Interviewer: The target is a DUF4440 domain-containing protein from Burkholderiales: MFKKWMHLCAAVICSMSIAHGAAAAPDEERVAEQVEQLRAAMLHPGDRAALDRLALDELSYGHSNGKVQDKAEFIGALVSGASDFTSIALSDQSVKISGDTAVVRHTLVAVTNDSGKPGNVSLKILMVWKKDSGHWRLLARQAVRFNA

The starting minibinder is: SAAARLLRRIRPVAAIIRIIEAQLRRRRRRRRRRQQAAGGQGSADDEEEERQEEEEDRETEQNIRILRRYLRQLLRALARLSS

A model of the two together, with the target as the first chain:
């Protein structure tokens, strides 16, 4: 229950640790957990099944240069090492629930090794997650360059 | 504990900062060695490459600043738990 990031924008419901012994986690916490699972899966794309479960077949994955990948292209780039994240830090995360849709924003700073070329990047990210048969899965993601 | 959760976030962020700083130092060293070996030869193409590398350095420095700001936020939160 206390695995929330300090700066996560929690929903108005603020009951924390003690009242929820066996109770289901709020949707904001479930989405944040799926975001963390996506972060970990992108670091270790050999577990392709994890990436496959985390995203809808309709995935639209937009890069900061305007390139858009579908689900197969997204997973393929990670598995091949064309996109290779060696570390990912997420900060300033917010989660807003609207029915079966969640809007996530965060700042990403990463160490990369795309096609064997070391680098680093910062991005401002928008994600749309959809609740599908009781599971939150990624529908869309768009990144823009962080110019601040 | 809340303190333990903050420390689990602080340590990876600090490690990432060190990695990116090392990338910046290595890139600057390679550029200096290349410039010394070339003795100024090929100046037009080298000047454009230099401009691009300087922009990359500025972006890398910005990424370090973003992480240091986040690290400061986490450290301030940790300090508040001790009051």
């Amino acid at each position: 229950m206390f695995k929330k990031w300090m700066h996560l924008c929690a929903a108005v419901i603020c009951s924390m640790s003690i009242a929820h012994g066996a109770a289901a986690a709020p949707d904001e916490e479930r989405v944040a957990e799926q975001v963390e699972q996506l972060r970990a899966a992108m670091l270790h794309p050999g577990d392709r099944a994890a990436l496959d479960r985390l995203a809808l077949d309709e995935l639209s994955y937009g890069h900061s240069n305007g390139k858009v990948q579908d689900k197969a292209e997204f997973i393929g780039a990670l598995v091949s090492g064309a996109s290779d994240f060696t570390s990912i830090a997420l900060s300033d995360q917010s989660v807003k629930i609207s029915g079966d849709t969640a809007v996530v924003r965060h700042t990403l700073v990463a160490v990369t090794n795309d096609s064997g070329k070391p680098g680093n990047v910062s991005l401002k990210i928008l994600m749309v997650w959809k609740k599908d048969s009781g599971h939150w899965r990624l529908l869309a993601r768009q990144a823009v360059r962080f110019n601040a | 504990s809340a303190a333990a959760r903050l420390l689990r976030r602080i340590r990876p962020v600090a490690a990432i900062i060190r990695i990116i700083e090392a990338q910046l130092r290595r890139r600057r060293r390679r550029r200096r060695r290349r410039q010394q070996a070339a003795g100024g030869q090929g100046s037009a193409d080298d000047e454009e490459e230099e401009r691009q590398e300087e922009e990359e350095d500025r972006e890398t420095e910005q990424n370090i600043r973003i992480l240091r700001r986040y690290l400061r936020q986490l450290l301030r939160a940790l300090a508040r738990l001790s009051s």

Designer: All the structures and outcomes here are computed, and none has been confirmed by experiment.

Interviewer: The first variant combines Arg9→Met and Ile16→Val in the binder's first helix with Leu67→His and Tyr70→Leu in its second. Arg9 has no stable contact, while Ile16 rests against the target's Ser87 and Ala89, Leu67 against its Val109, and Tyr70 against its Ser91. What's this likely to do to binding?

Designer: Likely diminish it sharply. The prediction cannot place the binder reliably. Polar histidine may suit Val109 poorly, but no mutation can be singled out. The starting design remains the incumbent.

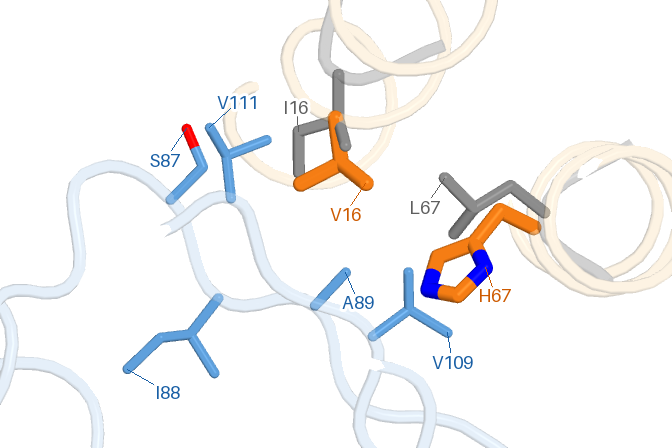
Ile16→Val and Leu67→His, with old side chains gray, new ones orange, and target residues including Ser87, Ala89 and Val109 blue. Here and below, any dashes link polar atoms that lie close in one sampled model; only those that persist from model to model count as bonds in the text.

Interviewer: Binder Glu59, in the second helix, has no regular partner. Does Glu59→Gln improve binding?

Designer: No, predicted binding stays about the same. The glutamine only grazes target Arg145, so the charge here probably matters little. Glu59 stays.

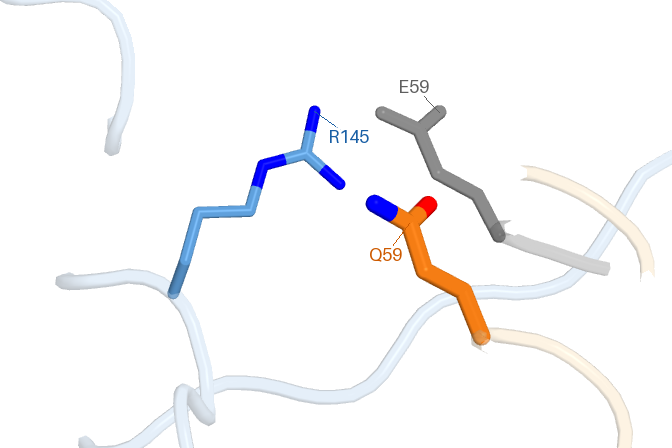
Glu59→Gln beside target Arg145.

Interviewer: Further along that helix, Ile66 lies against target Val109 and Phe146. If the binder carried Ile66→Leu, would binding get stronger?

Designer: No, it is predicted to weaken. Leucine keeps Phe146 but loses Val109, and the binder shifts. Both side chains are hydrophobic and equal in size, so the position of the branch seems to matter.

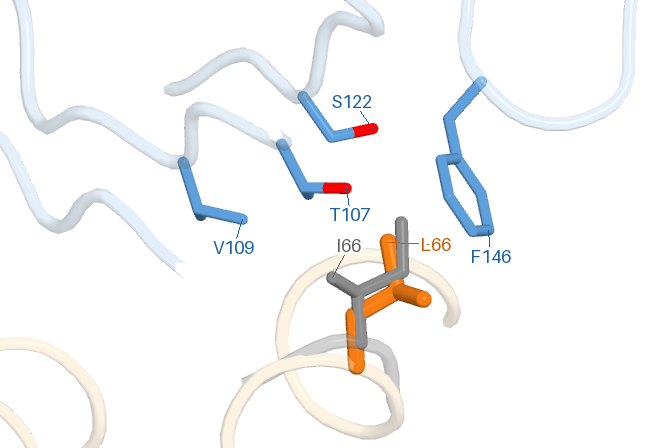
Ile66→Leu with target Thr107, Val109, Ser122 and Phe146.

Interviewer: Next come Gln23→His, Gln62→Thr, Asn63→Trp and Ala77→Phe. First-helix Gln23 hydrogen-bonds to the target's Gly119 backbone and Asn120. In the second helix, Gln62 touches target Ala148, Asn63 bonds to target Asn120 and Ser122, and Ala77 has no lasting contact. Say whether the set hurts or helps.

Designer: It hurts badly in the prediction, leaving no dependable binding arrangement. Bulky tryptophan could disrupt the hydrogen bonding around Asn120, though the other mutations may contribute.

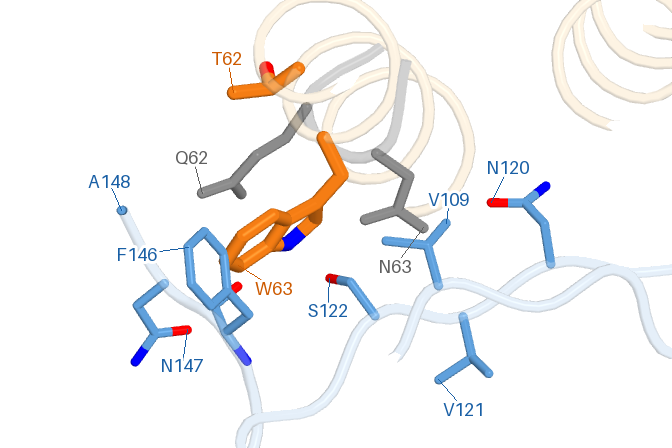
Asn63→Trp and Gln62→Thr, overlaid on the incumbent's pose, near target Asn120, Ser122, Phe146 and Ala148.

Interviewer: Arg5, early in the binder's first helix, makes no consistent contact. Is Arg5→Gln beneficial, detrimental or neutral?

Designer: Neutral, as modelled. Glutamine finds no partner either, presumably because this position lies outside the interface. The incumbent stands.

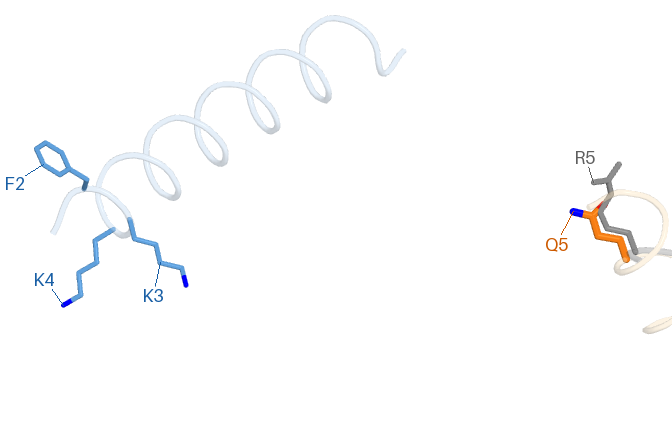
Arg5→Gln with target Phe2, Lys3 and Lys4.

Interviewer: Its neighbour Leu6 also lacks a stable contact. Should Leu6→Lys be considered a downgrade?

Designer: No, essentially a lateral move in predicted binding, and it isn't kept. The lysine doesn't engage the target. Binder Tyr70 gains a hydrogen bond to the backbone of target Leu90, without evident benefit.

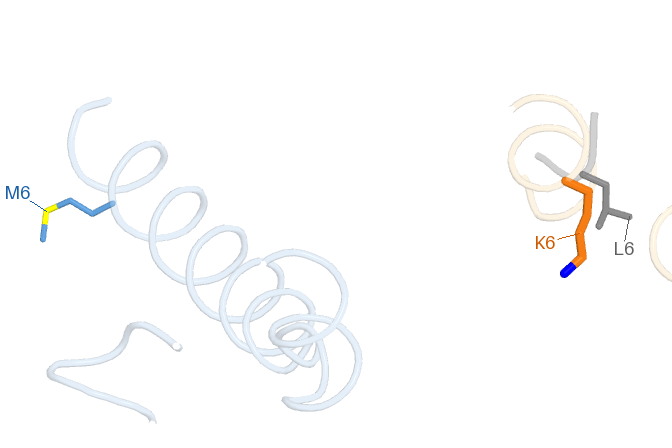
Leu6→Lys with target Met6.

Interviewer: Binder Gln23 lies against target Gly119, bonding to its backbone and to Asn120. What's Gln23→Trp alone likely to do?

Designer: Likely diminish binding greatly. No trustworthy placement emerges. Glutamine's slender amide both donates and accepts hydrogen bonds, and a large indole ring probably cannot reproduce that fit against the target's strand.

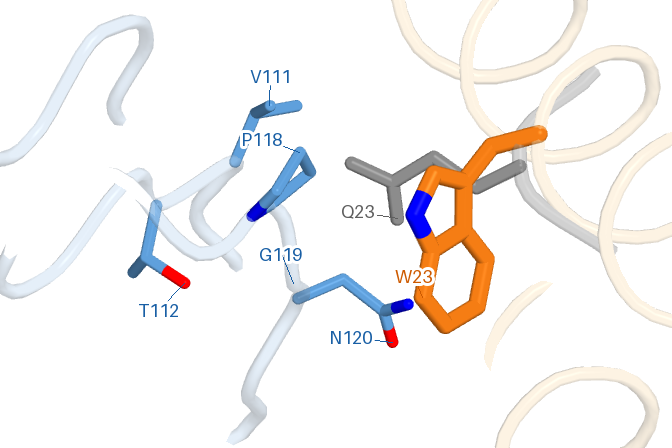
Gln23→Trp, overlaid on the incumbent's pose, near target Pro118, Gly119 and Asn120.

Interviewer: Binder Asn63 hydrogen-bonds to target Asn120 and Ser122, and also presses against the latter. Does Asn63→Ser make it bind better?

Designer: Yes, predicted binding goes up, making this the incumbent. Serine keeps both hydrogen-bond partners, and binder Gln62 now settles against target Phe146. The shorter side chain may let the helix sit more comfortably while still satisfying those polar groups.

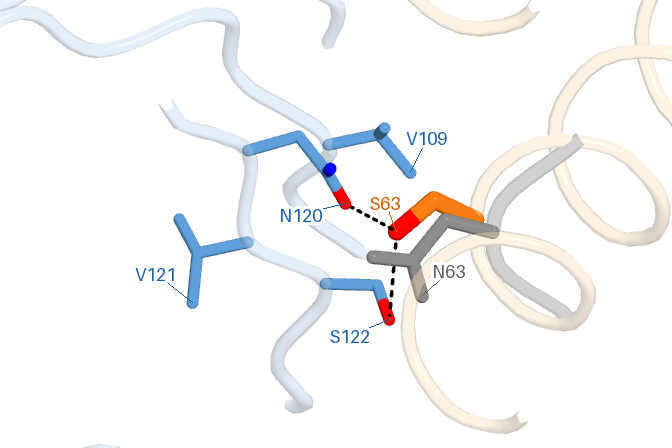
Asn63→Ser with target Val109, Asn120, Val121 and Ser122.

Interviewer: In this incumbent, Ile16 rests on target Ser87. Would Ile16→Gly strengthen binding?

Designer: No, computed binding stays about the same, so Ile16 remains. Glycine merely brushes target Val111. Elsewhere, binder Arg9 forms a salt bridge with target Glu36 while approaching the like-charged target Arg39, and binder Tyr70 bonds to the target's Leu90 backbone. Either the new contacts compensate or isoleucine contributes little.

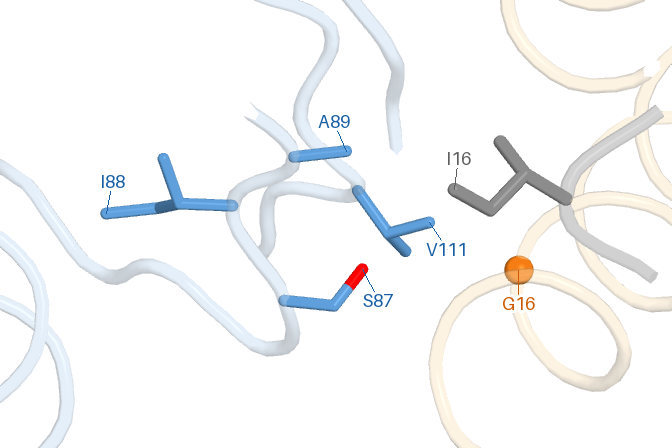
Ile16→Gly with target Ser87, Ile88, Ala89 and Val111.

Interviewer: Now take Ile20→Phe, Glu59→Asp, Ile66→Val and Tyr70→Trp. First-helix Ile20 meets the target's Val111 and Asn120, Glu59 skims its Asn120, Ser122 and Arg145, Ile66 meets its Val109 and Phe146, and Tyr70 its Ser91. Does the combination hurt or help?

Designer: It hurts predicted binding severely, and the binder's position becomes uncertain. Enlarging two packing residues while shrinking another plausibly spoils the fit, but their effects can't be separated.

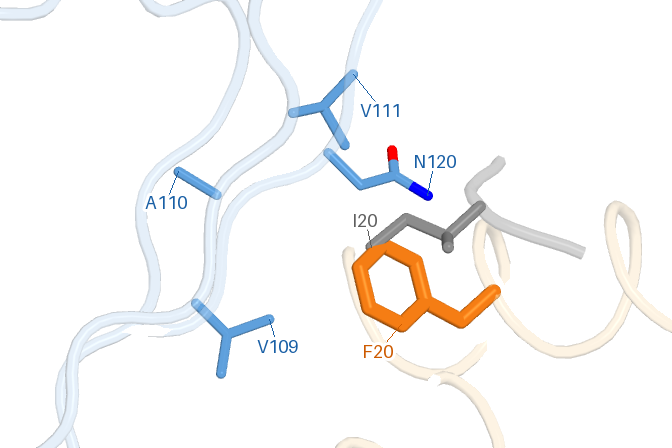
Ile20→Phe with target Val109, Ala110, Val111 and Asn120.

Interviewer: Consider Ile16→Met, Ile20→Leu, Gln62→Arg and Ser63→Asn. Currently Ile16 touches the target's Ser87, Ile20 its Val111 and Asn120, and Gln62 its Phe146, while Ser63 bonds to its Asn120 and Ser122. Beneficial, detrimental or neutral?

Designer: Neutral by prediction, and not carried forward. The binder shifts, with Met16 spreading over target Ser87 to Ala89 and Val109 to Val111, while Leu20 loses Val111. Arg62 bonds to the target's Ser122 and Phe146 backbone, Asn63 keeps the bonds serine made, and Tyr70 gains target Ala89 and Leu90. Any gains may be offset by giving up the favorable serine.

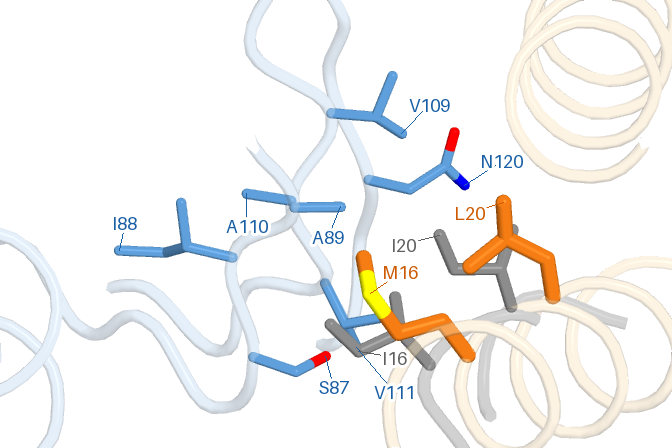
Ile16→Met and Ile20→Leu, with the old binder overlaid on the new pose, near target Ser87, Ala89, Val111 and Asn120.

Interviewer: Gln62→Lys replaces the binder's glutamine against target Phe146. Is that a downgrade from the incumbent?

Designer: No, it is modelled as a lateral move, and Gln62 stays. Lysine bonds to the target's Ser122 and Phe146 backbone and touches its Ala148, which binder Arg65 and Ile66 also reach. Such hydrogen bonds may gain little over those made with water.

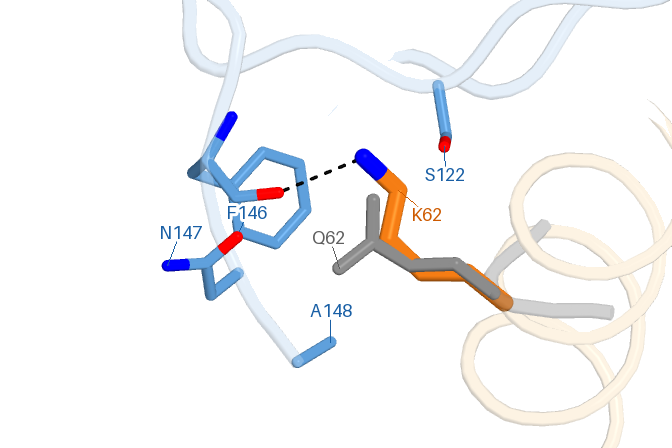
Gln62→Lys with target Ser122, Phe146, Asn147 and Ala148.

Interviewer: Binder Glu59 now lightly touches target Asn120, Ser122 and Arg145. What's Glu59→Gln likely to do in this setting?

Designer: Likely nothing. Glutamine makes the same glancing contacts, again suggesting that a negative charge near Arg145 adds little. The incumbent is unchanged.

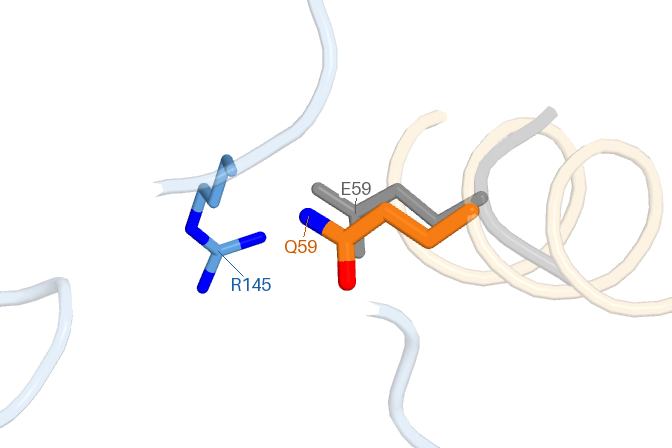
Glu59→Gln near target Arg145.

Interviewer: Back to binder Gln62, lying against target Phe146. Does Gln62→Phe improve binding?

Designer: No, it is predicted to bind worse. The new ring still meets Phe146, so the contacts don't explain the loss. Since lysine is tolerated, this position may prefer a flexible side chain with a polar tip.

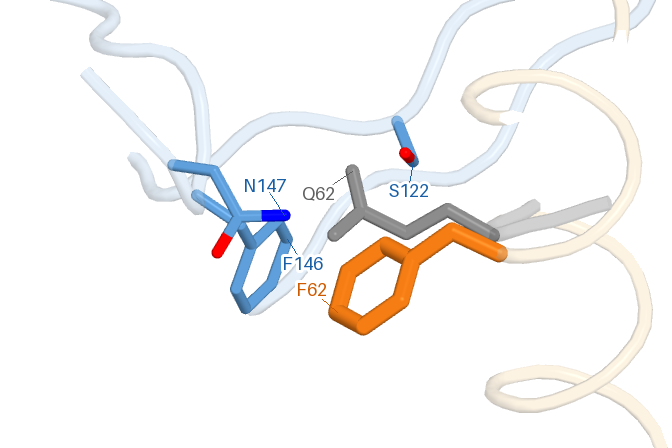
Gln62→Phe with target Ser122, Phe146 and Asn147.

Interviewer: Second-helix Arg69 forms a salt bridge with Asp92 in a target loop. If the binder carried Arg69→Gln, would it bind more strongly?

Designer: No, expected binding stays about the same. The bridge disappears and glutamine finds no replacement, suggesting that the charge pair is dispensable, perhaps because water screens it. Arg69 is retained.

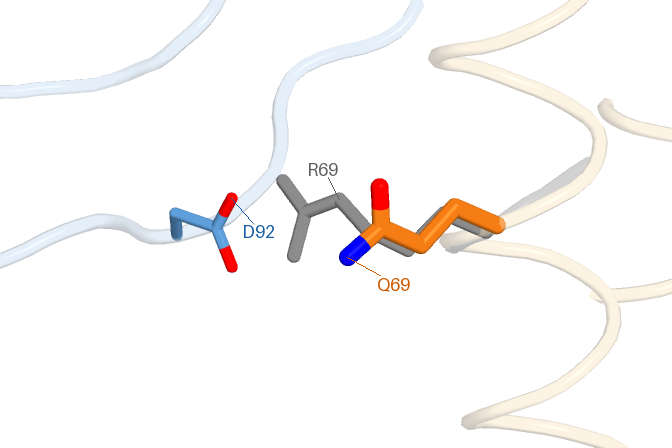
Arg69→Gln beside target Asp92.

Interviewer: Ser63→Ala removes the binder hydroxyl that bonds to target Asn120 and Ser122. Say whether that hurts or helps.

Designer: It hurts, with a large predicted loss. Alanine makes only faint contact with those residues and target Val109, and the binder moves. Small size alone therefore seems insufficient to explain serine's advantage over asparagine: the hydrogen bonds apparently have to survive.

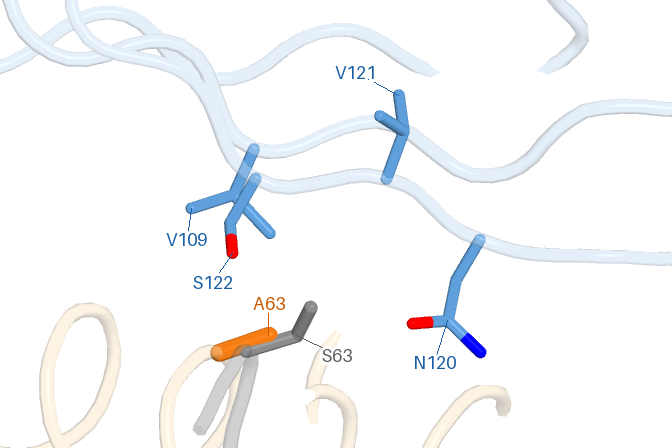
Ser63→Ala with target Val109, Asn120, Val121 and Ser122.

Interviewer: Another variant has Ile16→His, Ile20→Leu, Gln23→Asp and Tyr70→Phe. Ile16 contacts the target's Ser87, Ile20 its Val111 and Asn120, and Tyr70 its Ser91, while Gln23 bonds to its Gly119 and Asn120. Beneficial, detrimental or neutral?

Designer: Strongly detrimental, as computed. His16 bonds to Ser87, and Leu20 and Phe70 preserve the old contacts. But Asp23 disengages, and binder Ser63 loses its bond to target Ser122. Aspartate is shorter than glutamine and its charged side chain cannot donate hydrogen bonds, making it a plausible but unisolated cause.

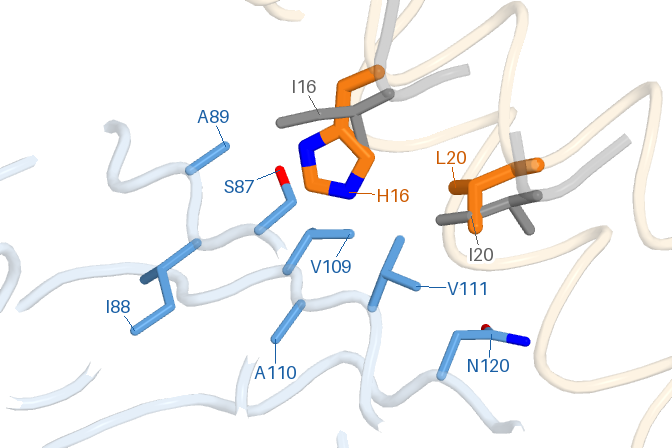
Ile16→His and Ile20→Leu with target Ser87, Val109, Val111 and Asn120.

Interviewer: What about Pro12→Asp, Ile16→Met, Arg26→Gln and Gln62→Lys? First-helix Pro12 and Arg26 have no regular partners, Ile16 touches target Ser87, and Gln62 touches target Phe146. Should this count as a downgrade?

Designer: No, a predicted upgrade, and all four mutations enter the incumbent. Met16 spans two target strands, at Ser87 to Ala89 and Val109 to Val111. Lys62 bonds to the target's Phe146 backbone and lies against Phe146 and Ala148. Binder Ile66 adds target Thr107, and Tyr70 adds target Ala89 and a bond to the Leu90 backbone. Asp12 and Gln26 stay unengaged.

Methionine's reach may help, and removing proline may steady the helix. Still, Met16 also appears in a neutral combination and Lys62 alone is neutral, so no single mutation earns the credit.

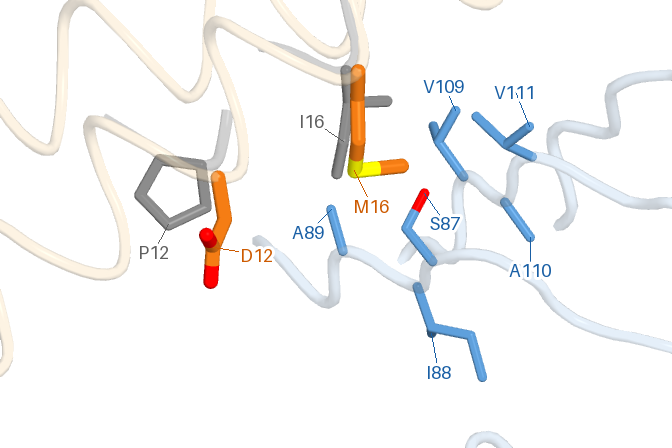
Ile16→Met and Pro12→Asp with target Ser87 to Ala89 and Val109 to Val111.

Interviewer: From there come Met16→Lys, Glu59→Arg, Lys62→Thr and Arg65→Asn. Met16 covers those two strands, and Lys62 engages target Phe146 and Ala148. Glu59 grazes target Asn120 and Ser122, and second-helix Arg65 grazes Ala148. What's the likely effect on binding?

Designer: Likely a steep drop, with no reliable docking arrangement. Placing lysine's charge against the target's valines could be costly, though the other mutations may share the blame.

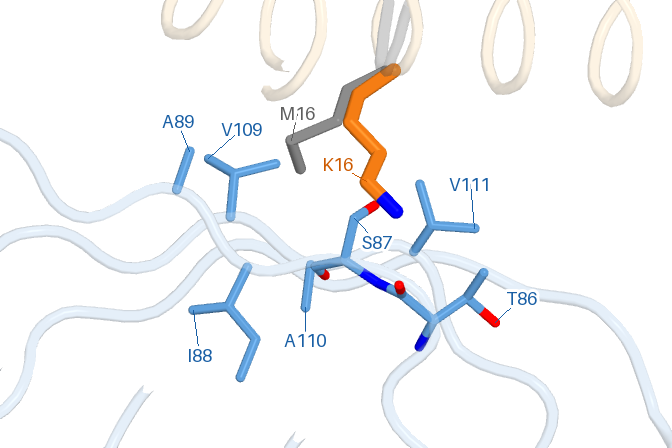
Met16→Lys, overlaid on the incumbent's pose, near target Ser87, Ala89, Val109 and Val111.

Interviewer: Which design comes out best overall?

Designer: The one carrying Pro12→Asp, Ile16→Met, Arg26→Gln, Gln62→Lys and Asn63→Ser. It is predicted to bind better than the start, and its interface is modelled with confidence.

Its sequence is: SAAARLLRRIRDVAAMIRIIEAQLRQRRRRRRRRQQAAGGQGSADDEEEERQEEEEDRETEKSIRILRRYLRQLLRALARLSS

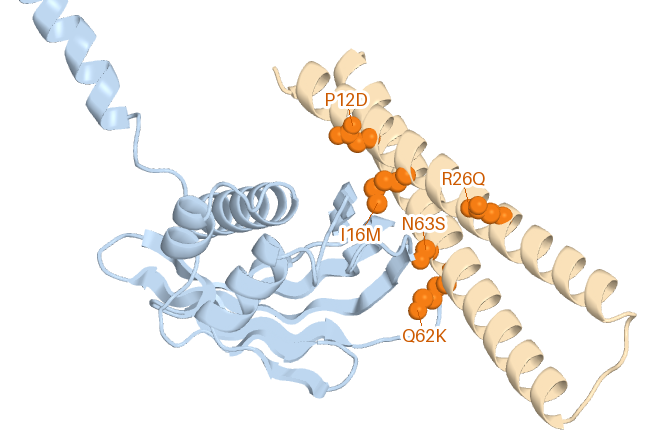
The whole final complex, with the target pale blue, the binder pale orange and side chains that differ from the start as orange spheres.

Interviewer: So what does this target want from a binder?

Designer: The predictions favor two helices that bring hydrogen bonding and hydrophobic packing to neighbouring parts of the target's strands. Binder Gln23, Thr60 and Ser63 supply the bonds around target Gly119, Asn120 and Ser122. The clearest preference is for a small hydroxyl side chain at 63, and the amide at 23 looks worth preserving.

Alongside them, binder Met16, Ile19, Ile20, Ile66 and Leu67 cover the patch around target Val109 and Val111, with isoleucine preferred over leucine at 66. Methionine reaches widely at 16, although glycine is tolerated. Binder Tyr70 lies along target Ala89 to Ser91, but like Ile19, Ile20, Thr60 and Leu67 it is never changed alone, so its role is inferred. Near target Phe146, binder position 62 suits flexible, polar glutamine or lysine.

The predictions argue against tryptophan at 23, phenylalanine at 62 and losing the hydrogen bonds at 63, while the single mutations at 5, 6, 59 and 69 make little difference. Above all, they favor keeping the polar contacts around target Asn120 intact, with well-fitting hydrophobic side chains beside them.